The target is a CesT family type III secretion system chaperone from Mailhella. The site lies mostly on its beta strands, where aromatic and aliphatic side chains sit alongside charged ones, with a few loop residues contributing.

Target sequence: MLEHEIEAFGRRIGLESLSFSPEGLVRLDIANIGSFYLEKAEDNGRGEILAYLSAPLPEHDTAAVRRLLALCDYRRGLPMPLAAGFFSGRGMLLTRMEEEKVTAASLENALRFLADLMHGA

The binder is a nanobody (VHH) that starts as: DVQLVESGGGLVQPGGSLRLSCAASESIGSIFFMAWYRQGPGEQRELVAVIDSDGGTNYADSVKGRFTISRDNAKNMVYLLMSNLRPEDTAVYYCNRLFGRPWGQGTQVTVSS

Computed backbone of the complex, before any changes:
């Protein structure tokens, strides 16, 4: 089920045969967006998918970095859970999803959600 | 949840070196980003170094060229090799996945002249 949804997600973004590695990992480098990562994990015995986005951001103390970190103060009102940080000239964002609820559409929505936060508001 | 135990800290003189170790309770090969953080006296915890599953690394500007993060997935270990240590590197160092919880006890590094 999950493997089918990952493959379908890949096709929606123009990739064939996208699948998790044996370690449960996916990495995609997406032009003009950044590096998108998926990781199989567990939370209290329940399967979870962690989705990260990493991208270069302007110098320290930029308006973009400040805006990103300010959004984290209201994370509970967001459509998805969010963790955010800025490190070594890169923004790093994380959201997570219950594995059993993951679909190709929800993966695409997660990518769009993180990309919008990284590059716009 | 992965349990993480940090070790290898100690008292060292400026210019010295230490190697910190992080032992994980389960496979880290399934974890994309492993990281070292540190928290100095009266300071907030800060990210110091990150290593991805492909061996790509990123460092805080304050430690670039002096610190090296590495991971050994077969041994479920993450390391931080610290060289040319300075008094401002004094902190409790923690290992975790990027944005991970909970925190271990950490390992104290003290750099004093």
């Amino acid at each position: 089920m999950l493997e089918h949804e990952i493959e379908a997600f890949g096709r929606r973004i123009g990739l064939e045969s996208l699948s998790f590695s044996p370690e449960g990992l996916v990495r995609l480098d997406i032009a003009n967006i950044g590096s998108f990562y998926l990781e199989k994990a567990e939370d209290n015995g329940r399967g979870e998918i962690l989705a990260y986005l990493s991208a270069p951001l302007p110098e320290h103390d930029t308006a973009a970095v400040r805006r990103l970190l300010a959004l984290c103060d209201y994370r509970r009102g967001l459509p998805m859970p969010l963790a955010a940080g800025f490190f070594s000239g890169r923004g790093m964002l994380l959201t997570r999803m219950e594995e059993e609820k993951v679909t190709a559409a929800s993966l695409e929505n997660a990518l769009r959600f993180l990309a919008d936060l990284m590059h716009g508001a | 949840d992965v349990q993480l135990v940090e070790s290898g800290g100690g008292l060292v003189q400026p210019g010295g070196s230490l190697r910190l170790s992080c032992a994980a309770s389960e496979s880290i090969g399934s974890i994309f980003f492993m990281a070292w953080y540190r928290q100095g006296p009266g300071e907030q915890r800060e990210l110091v170094a990150v290593i991805d599953s492909d061996g790509g690394t990123n460092y805080a500007d304050s430690v670039k060229g002096r610190f090296t993060i590495s991971r050994d997935n077969a041994k479920n270990m993450v390391y931080l090799l610290m060289s040319n240590l300075r008094p401002e590197d004094t902190a409790v160092y923690y290992c975790n996945r990027l944005f991970g919880r909970p925190w271990g006890q950490g390992t104290q590094v003290t750099v004093s002249s």

Residues are numbered sequentially along each chain, without an antibody numbering scheme. All structures and binding changes here are computational predictions, not experimental observations. Each variant is built on the best design so far, called the reference, and compared with it.

## Variant 1: F33L

In the starting design, CDR1 residue Phe33 rests against the target's Tyr37, Tyr52 and Met92. With leucine here, the variant ranks far lower and has no reliable binding pose. Leucine is hydrophobic too, but it probably cannot replace a broad, flat ring against these tyrosines.

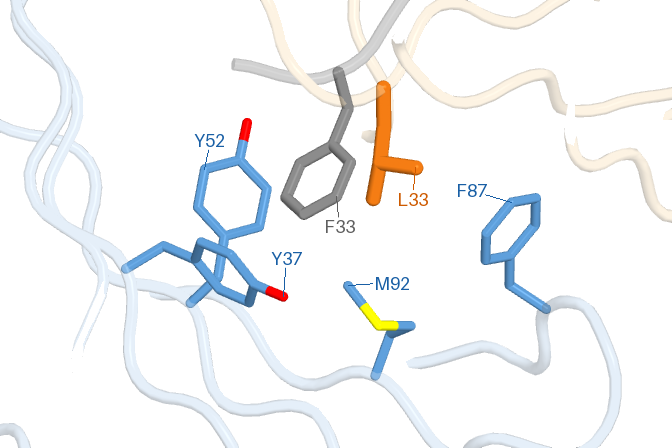
F33L is shown with the old side chain in gray, the new one in orange, and target residues Tyr37, Tyr52, Phe87 and Met92 in blue. In every panel, a dashed line is a polar contact in that particular model; the text goes by what most predictions agree on, which may be fewer bonds.

## Variant 2: F32Y

Next door, Phe32 contacts the target's Leu25, Val26, Arg27 and Tyr37, and its backbone hydrogen-bonds to Glu39. Tyrosine is predicted to diminish binding sharply. The nanobody can no longer be placed with confidence, perhaps because the added hydroxyl finds neither room nor a polar partner.

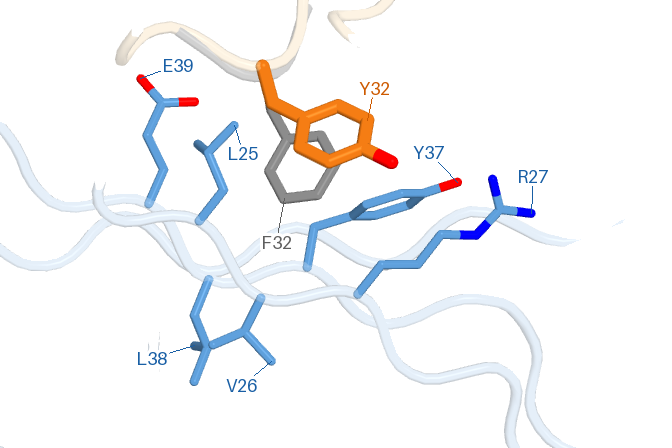
F32Y among target residues Leu25, Val26, Arg27, Tyr37, Leu38 and Glu39.

## Variant 3: G29A

Gly29 in CDR1 only grazes the target's Glu23 and Leu25. The alanine variant ranks higher and becomes the reference. Its contacts are just as faint, so they don't explain the gain. One possibility is that replacing a flexible glycine helps hold the loop in its bound shape.

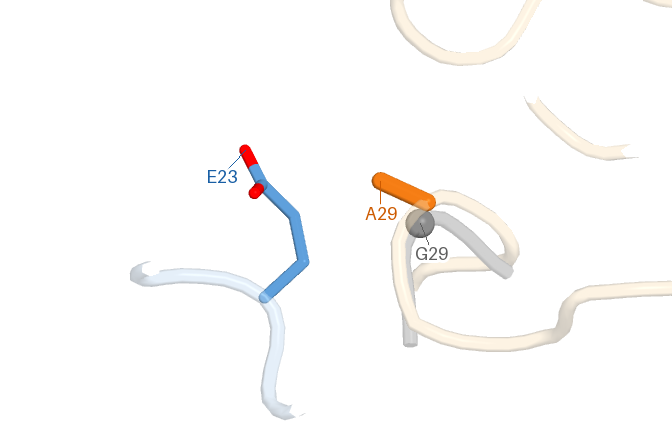
G29A beside target Glu23.

## Variant 4: S53N

Ser53 in CDR2 makes marginal contact with the target's Leu25. The asparagine version is expected to be a much weaker binder, and no dependable complex emerges. So light a contact hardly accounts for this, though a larger polar group may sit poorly beside leucine.

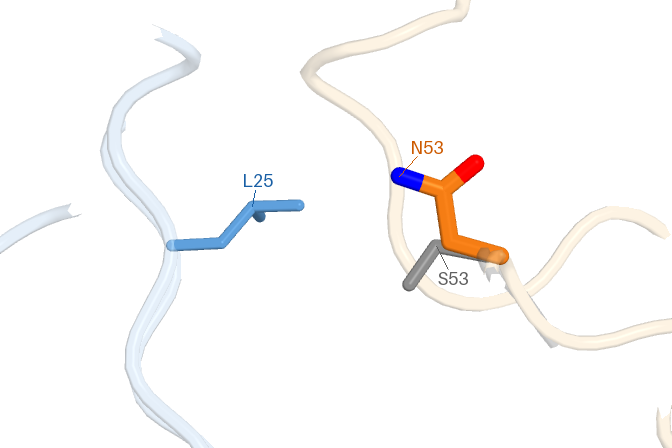
S53N next to target Leu25.

## Variant 5: S30K/I31N

In CDR1, Ser30 brushes the target's Glu23, Leu25, Glu39 and Lys40, while Ile31 just reaches Glu39. Together the substitutions rank far lower, leaving the binding mode uncertain. Ile31 may support the loop's shape, or the new lysine may be unwelcome near target Lys40, but their effects can't be separated.

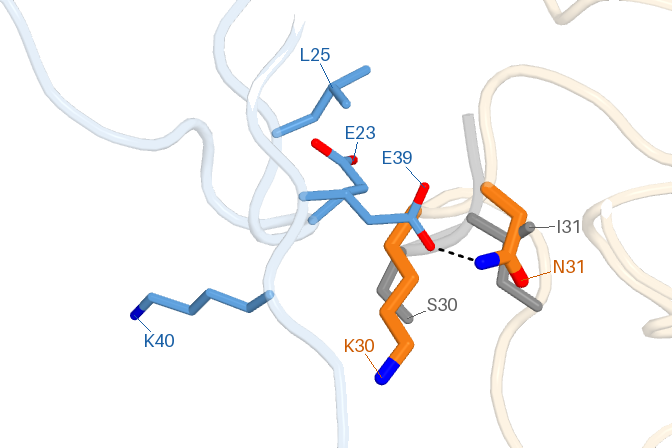
S30K/I31N with target residues Glu23, Leu25, Glu39 and Lys40.

## Variant 6: S30L/F99Y

This variant changes the lightly engaged Ser30 along with CDR3's Phe99, which lies across the target's Ala83, Ala84, Gly85, Met92 and Leu94. Predicted binding drops steeply, with no trustworthy pose to inspect. A hydroxyl could be costly on that nonpolar patch, although the leucine could also be responsible.

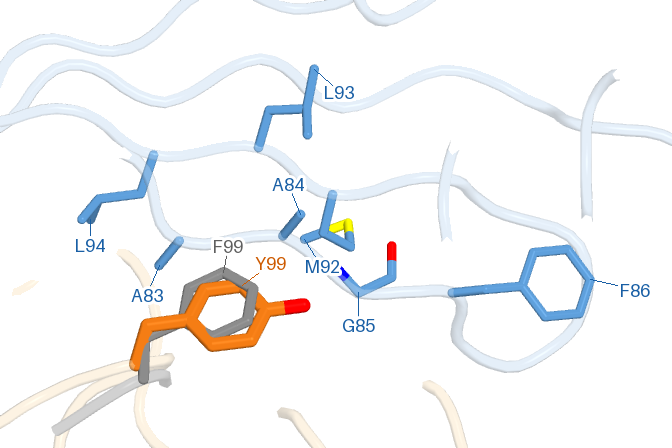
The F99Y substitution near target residues including Ala83, Ala84, Gly85, Met92 and Leu94.

## Variant 7: G56S/N58A

Both positions are in CDR2, where Gly56 has no consistent target contact and Asn58 leans on the target's Phe87. The pair is predicted to boost binding greatly, and both substitutions join G29A in the reference.

Ser56 still has no regular partner, Ala58 stays against Phe87, and the backbone hydrogen bond from binder Tyr59 to target Ser88 disappears, so the contacts offer no obvious explanation. A methyl group may suit the aromatic ring better than an amide, or serine may steady the loop. Neither substitution can be credited alone.

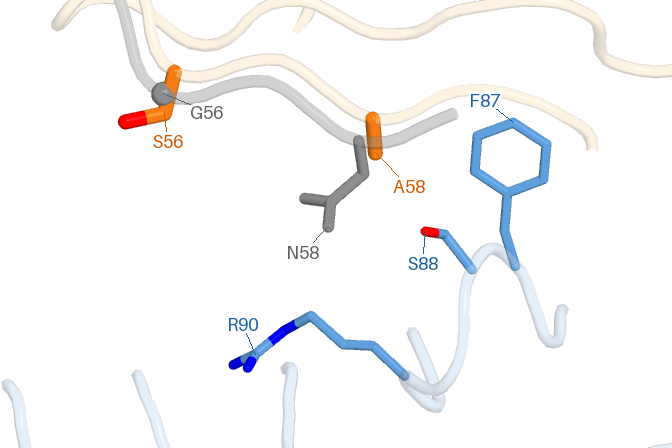
G56S/N58A with target residues Phe87, Ser88 and Arg90.

## Variant 8: F99M

Methionine replaces the CDR3 ring that covers the target's Ala83, Ala84, Gly85, Met92 and Leu94. The result ranks far below the reference. Met99 keeps most of those neighbours but trades Gly85 for Tyr52, while binder Arg97 picks up contact with target Leu50. Since the replacement is still hydrophobic, shape is the likely issue: a rigid ring can lie flat over alanine and glycine, whereas a flexible chain covers them less well.

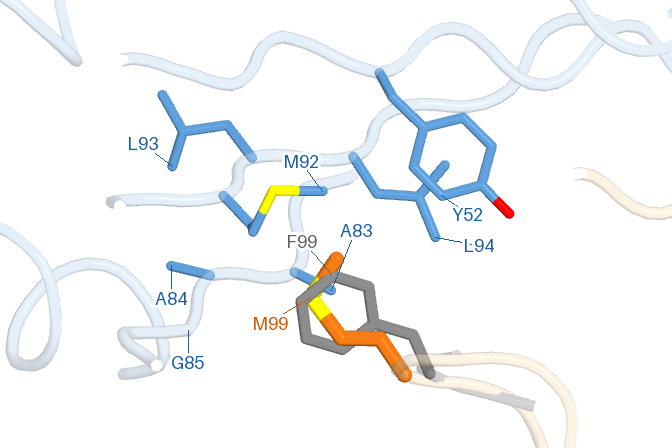
F99M against target residues including Tyr52, Ala83, Gly85, Met92 and Leu94.

## Variant 9: I31N/F99H

Ile31 in CDR1 skims target Glu39, and Phe99 in CDR3 occupies the nonpolar patch around target Gly85. Changing both is expected to give a much weaker binder. No convincing complex is predicted. Histidine keeps a flat ring but is smaller and more polar, which probably suits the patch poorly; I31N may contribute as well.

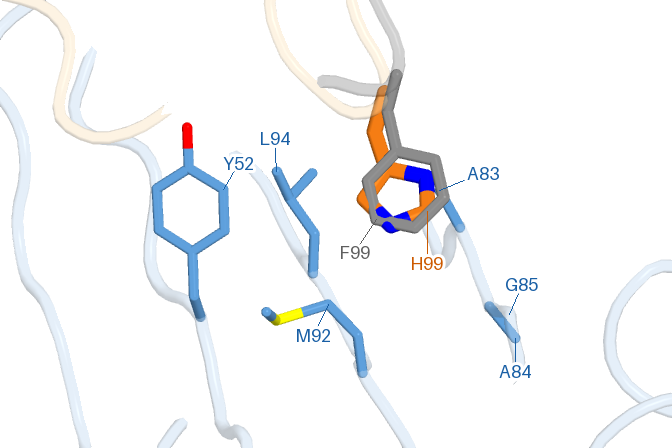
The F99H substitution with target residues Tyr52, Ala83, Ala84, Gly85, Met92 and Leu94.

## Variant 10: S30R/F99Y

Ser30, at the fringe of target Glu23, Leu25, Glu39 and Lys40, becomes arginine, while Phe99 on the nonpolar patch becomes tyrosine. This combination ranks lower.

Arg30 touches the same residues just as lightly and forms no salt bridge. Tyr99 sits against the target's Ala83, Ala84, Met92 and Leu94 and hydrogen-bonds to the backbone of Gly85 and Met92. Those bonds may not repay the cost of stripping water from the hydroxyl, or the arginine may be the liability. The loss is milder than with S30L/F99Y, but both the partner substitution and the reference differ.

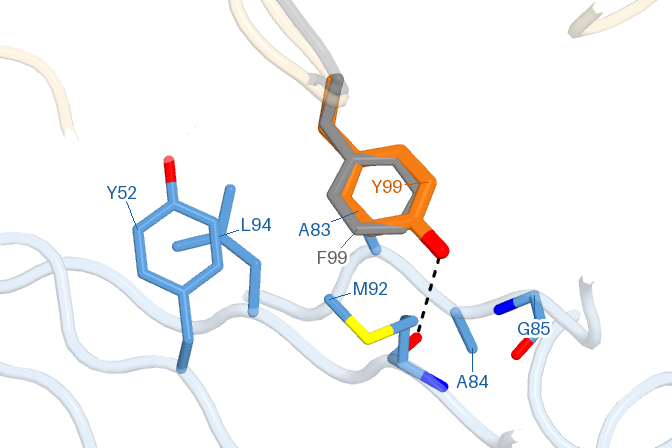
The F99Y substitution amid target residues Tyr52, Ala83, Ala84, Gly85, Met92 and Leu94.

## Variant 11: I31L/F33Y

Within CDR1, Ile31 has only glancing contact with target Glu39, whereas Phe33 nestles against target Tyr37, Tyr52 and Met92. The two substitutions are predicted to diminish binding severely, and the nanobody's placement becomes unreliable. The space around Phe33 may not accept a hydroxyl, though altered branching at position 31 could also disturb the loop.

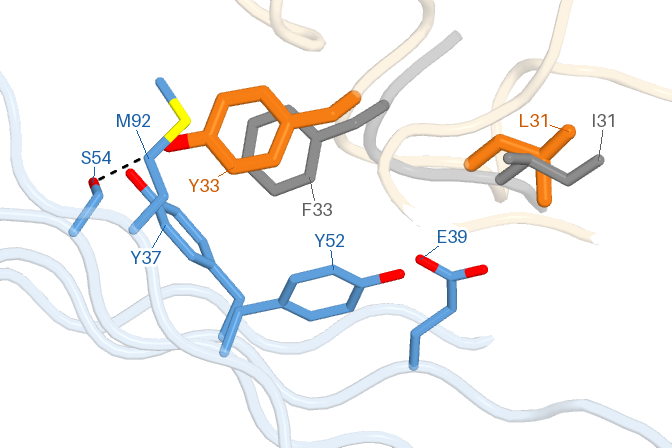
I31L/F33Y with target residues Tyr37, Glu39, Tyr52, Ser54 and Met92.

## Variant 12: D54E

Asp54 in CDR2 forms a salt bridge with the target's Arg27, as does binder Asp52. Lengthening it to glutamate yields a variant that ranks lower. Glu54 keeps its own bridge, but the one from Asp52 is lost. The extra methylene probably shifts the geometry so that the acids no longer share the arginine.

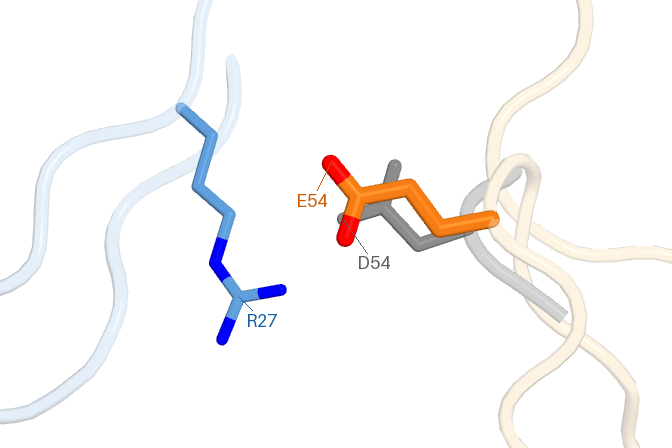
D54E beside target Arg27.

## Variant 13: S53V/D54A

In CDR2, Ser53 scarcely reaches target Leu25, and Asp54 pairs with target Arg27. Predicted binding is essentially unchanged by the substitutions, so the reference stays.

Val53 now presses against Leu25, while Ala54 loses the salt bridge and has no lasting contact. Elsewhere, binder Ser30 gains a hydrogen bond to the backbone of target Glu23, and binder Phe32 loses a contact with target Leu38 that it makes in the reference. Gains and losses plausibly cancel, which suggests the Asp54 bridge can be traded for other interactions.

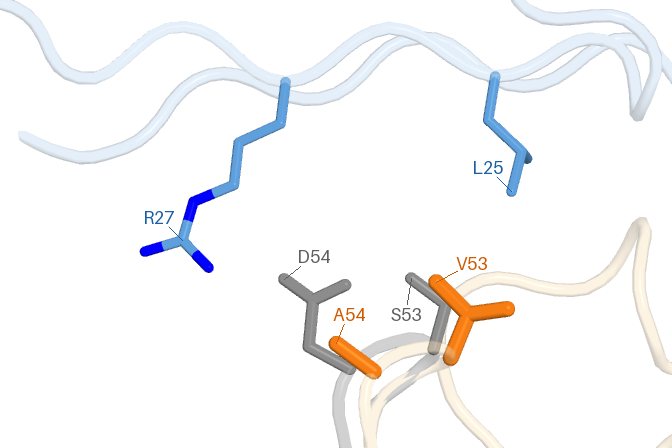
S53V/D54A with target residues Leu25 and Arg27.

## Variant 14: Y59L/F99K

Tyr59 in CDR2 lightly touches the target's Phe87 and Ser88, and Phe99 in CDR3 covers the patch that includes target Met92 and Leu94. This variant ranks far lower, with no well-defined pose. Lysine is the likelier cause, because burying a charge on a nonpolar surface is expensive, but this pair alone can't establish that.

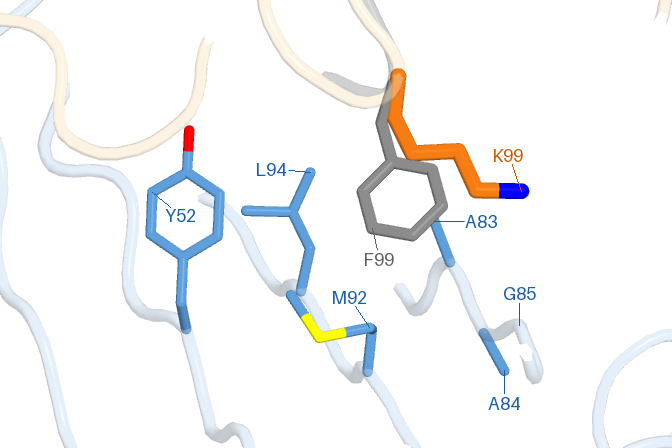
The F99K substitution near target residues Tyr52, Ala83, Ala84, Gly85, Met92 and Leu94.

## Variant 15: R97Y/F99L

Both substitutions fall in CDR3, where Arg97 forms a salt bridge with target Glu39 and Phe99 lies over the nonpolar patch. A far weaker binder is expected, and its position on the target is unresolved. Tyrosine cannot supply the positive charge and leucine lacks the flat ring; either or both could explain the loss.

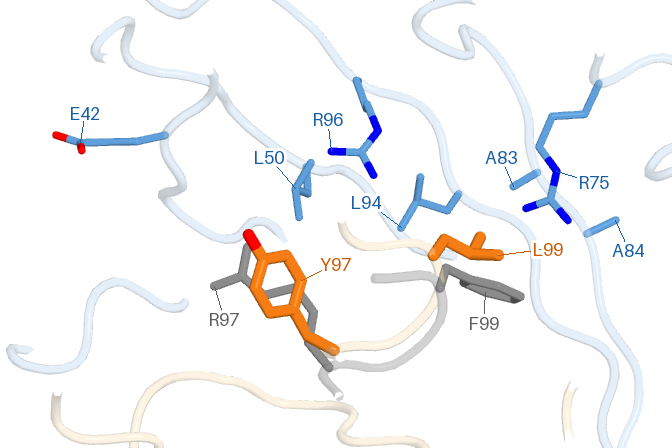
R97Y/F99L with target residues including Glu42, Leu50, Ala83, Ala84 and Leu94.

## Variant 16: A29Y

The alanine adopted earlier in CDR1 makes only slight contact with the target's Glu23 and Leu25. Tyrosine in its place is predicted to diminish binding. Tyr29 does make fuller contact with Glu23, but a ring against a carboxylate may hinder its hydration while offering little in return. Alanine outranks both glycine and tyrosine, consistent with a position that benefits from restraint without bulk.

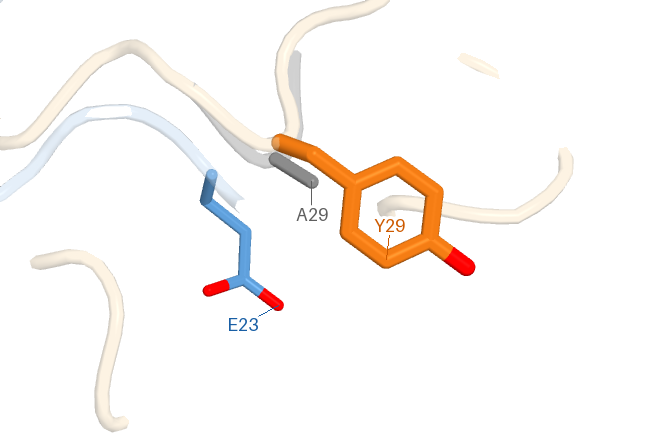
A29Y next to target Glu23.

## Variant 17: I31N/F32L

In the reference's CDR1, Ile31 grazes target Glu39, and Phe32 fits against target Leu25, Val26, Arg27, Tyr37 and Leu38. The double substitution ranks much lower.

Asn31 still just reaches Glu39. Leu32 retains the backbone hydrogen bond to Glu39 and the contacts with Leu25 and Tyr37, and adds target Tyr52, but loses Val26, Arg27 and Leu38. Poorer filling of the ring's space is a reasonable explanation. However, every variant containing I31N fares badly, so that substitution may share the blame.

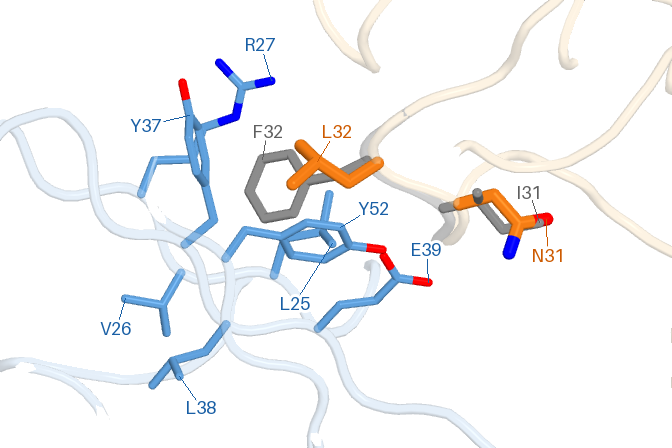
I31N/F32L among target residues Leu25, Val26, Arg27, Tyr37, Leu38, Glu39 and Tyr52.

## Variant 18: Y59L

Tyr59 in CDR2, in marginal contact with the target's Phe87 and Ser88, is now changed by itself. The variant ranks about level with the reference and is not carried forward. Leu59 touches the same residues just as faintly, so the ring seems dispensable here. This points to F99K as the main problem in Y59L/F99K.

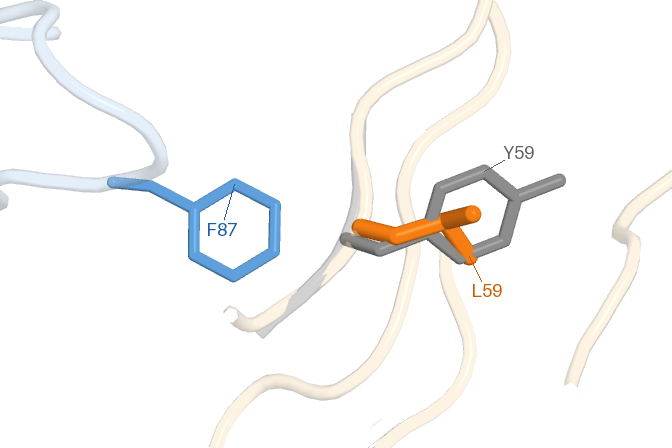
Y59L beside target Phe87.

## The best design and what the target wants

The best design is variant 7, which carries G29A/G56S/N58A. It ranks far higher than the starting nanobody, and its interface is predicted with confidence.

Final sequence: DVQLVESGGGLVQPGGSLRLSCAASESIASIFFMAWYRQGPGEQRELVAVIDSDGSTAYADSVKGRFTISRDNAKNMVYLLMSNLRPEDTAVYYCNRLFGRPWGQGTQVTVSS

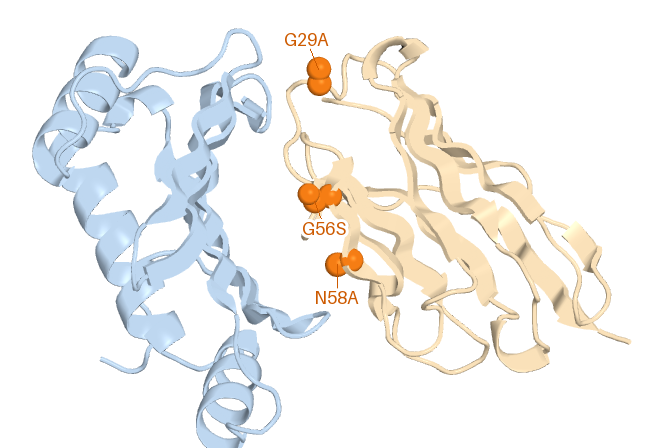
The whole final complex, with the target in pale blue, the binder in pale orange and the G29A/G56S/N58A side chains as orange spheres.

The predictions favor an interface built on the binder's phenylalanines. Phe32 fits between the target's Leu25 to Arg27 stretch and Tyr37 and Leu38, with a backbone hydrogen bond to Glu39. Phe33 meets target Tyr37, Tyr52 and Met92, and Phe99 covers target Ala83 to Gly85, Met92 and Leu94. Every variant that replaces one of these rings ranks lower, although many carry a second substitution.

Around that core, the favored design matches charges, with binder Asp52 and Asp54 at target Arg27 and binder Arg97 at target Glu39. Aspartate is preferred to glutamate at position 54, while alanine is tolerated there alongside Val53. Target Phe87 is met by nonpolar side chains from framework Leu47 and Ala60 and from CDR2 Val50 and Ala58.

The predicted gains come from small side chains around the aromatic core: alanine at binder position 29, and serine at 56 together with alanine at 58. The predictions argue against tyrosine at 29, asparagine at 53 and possibly at 31, and above all against exchanging the core phenylalanines for aliphatic, more polar or charged residues.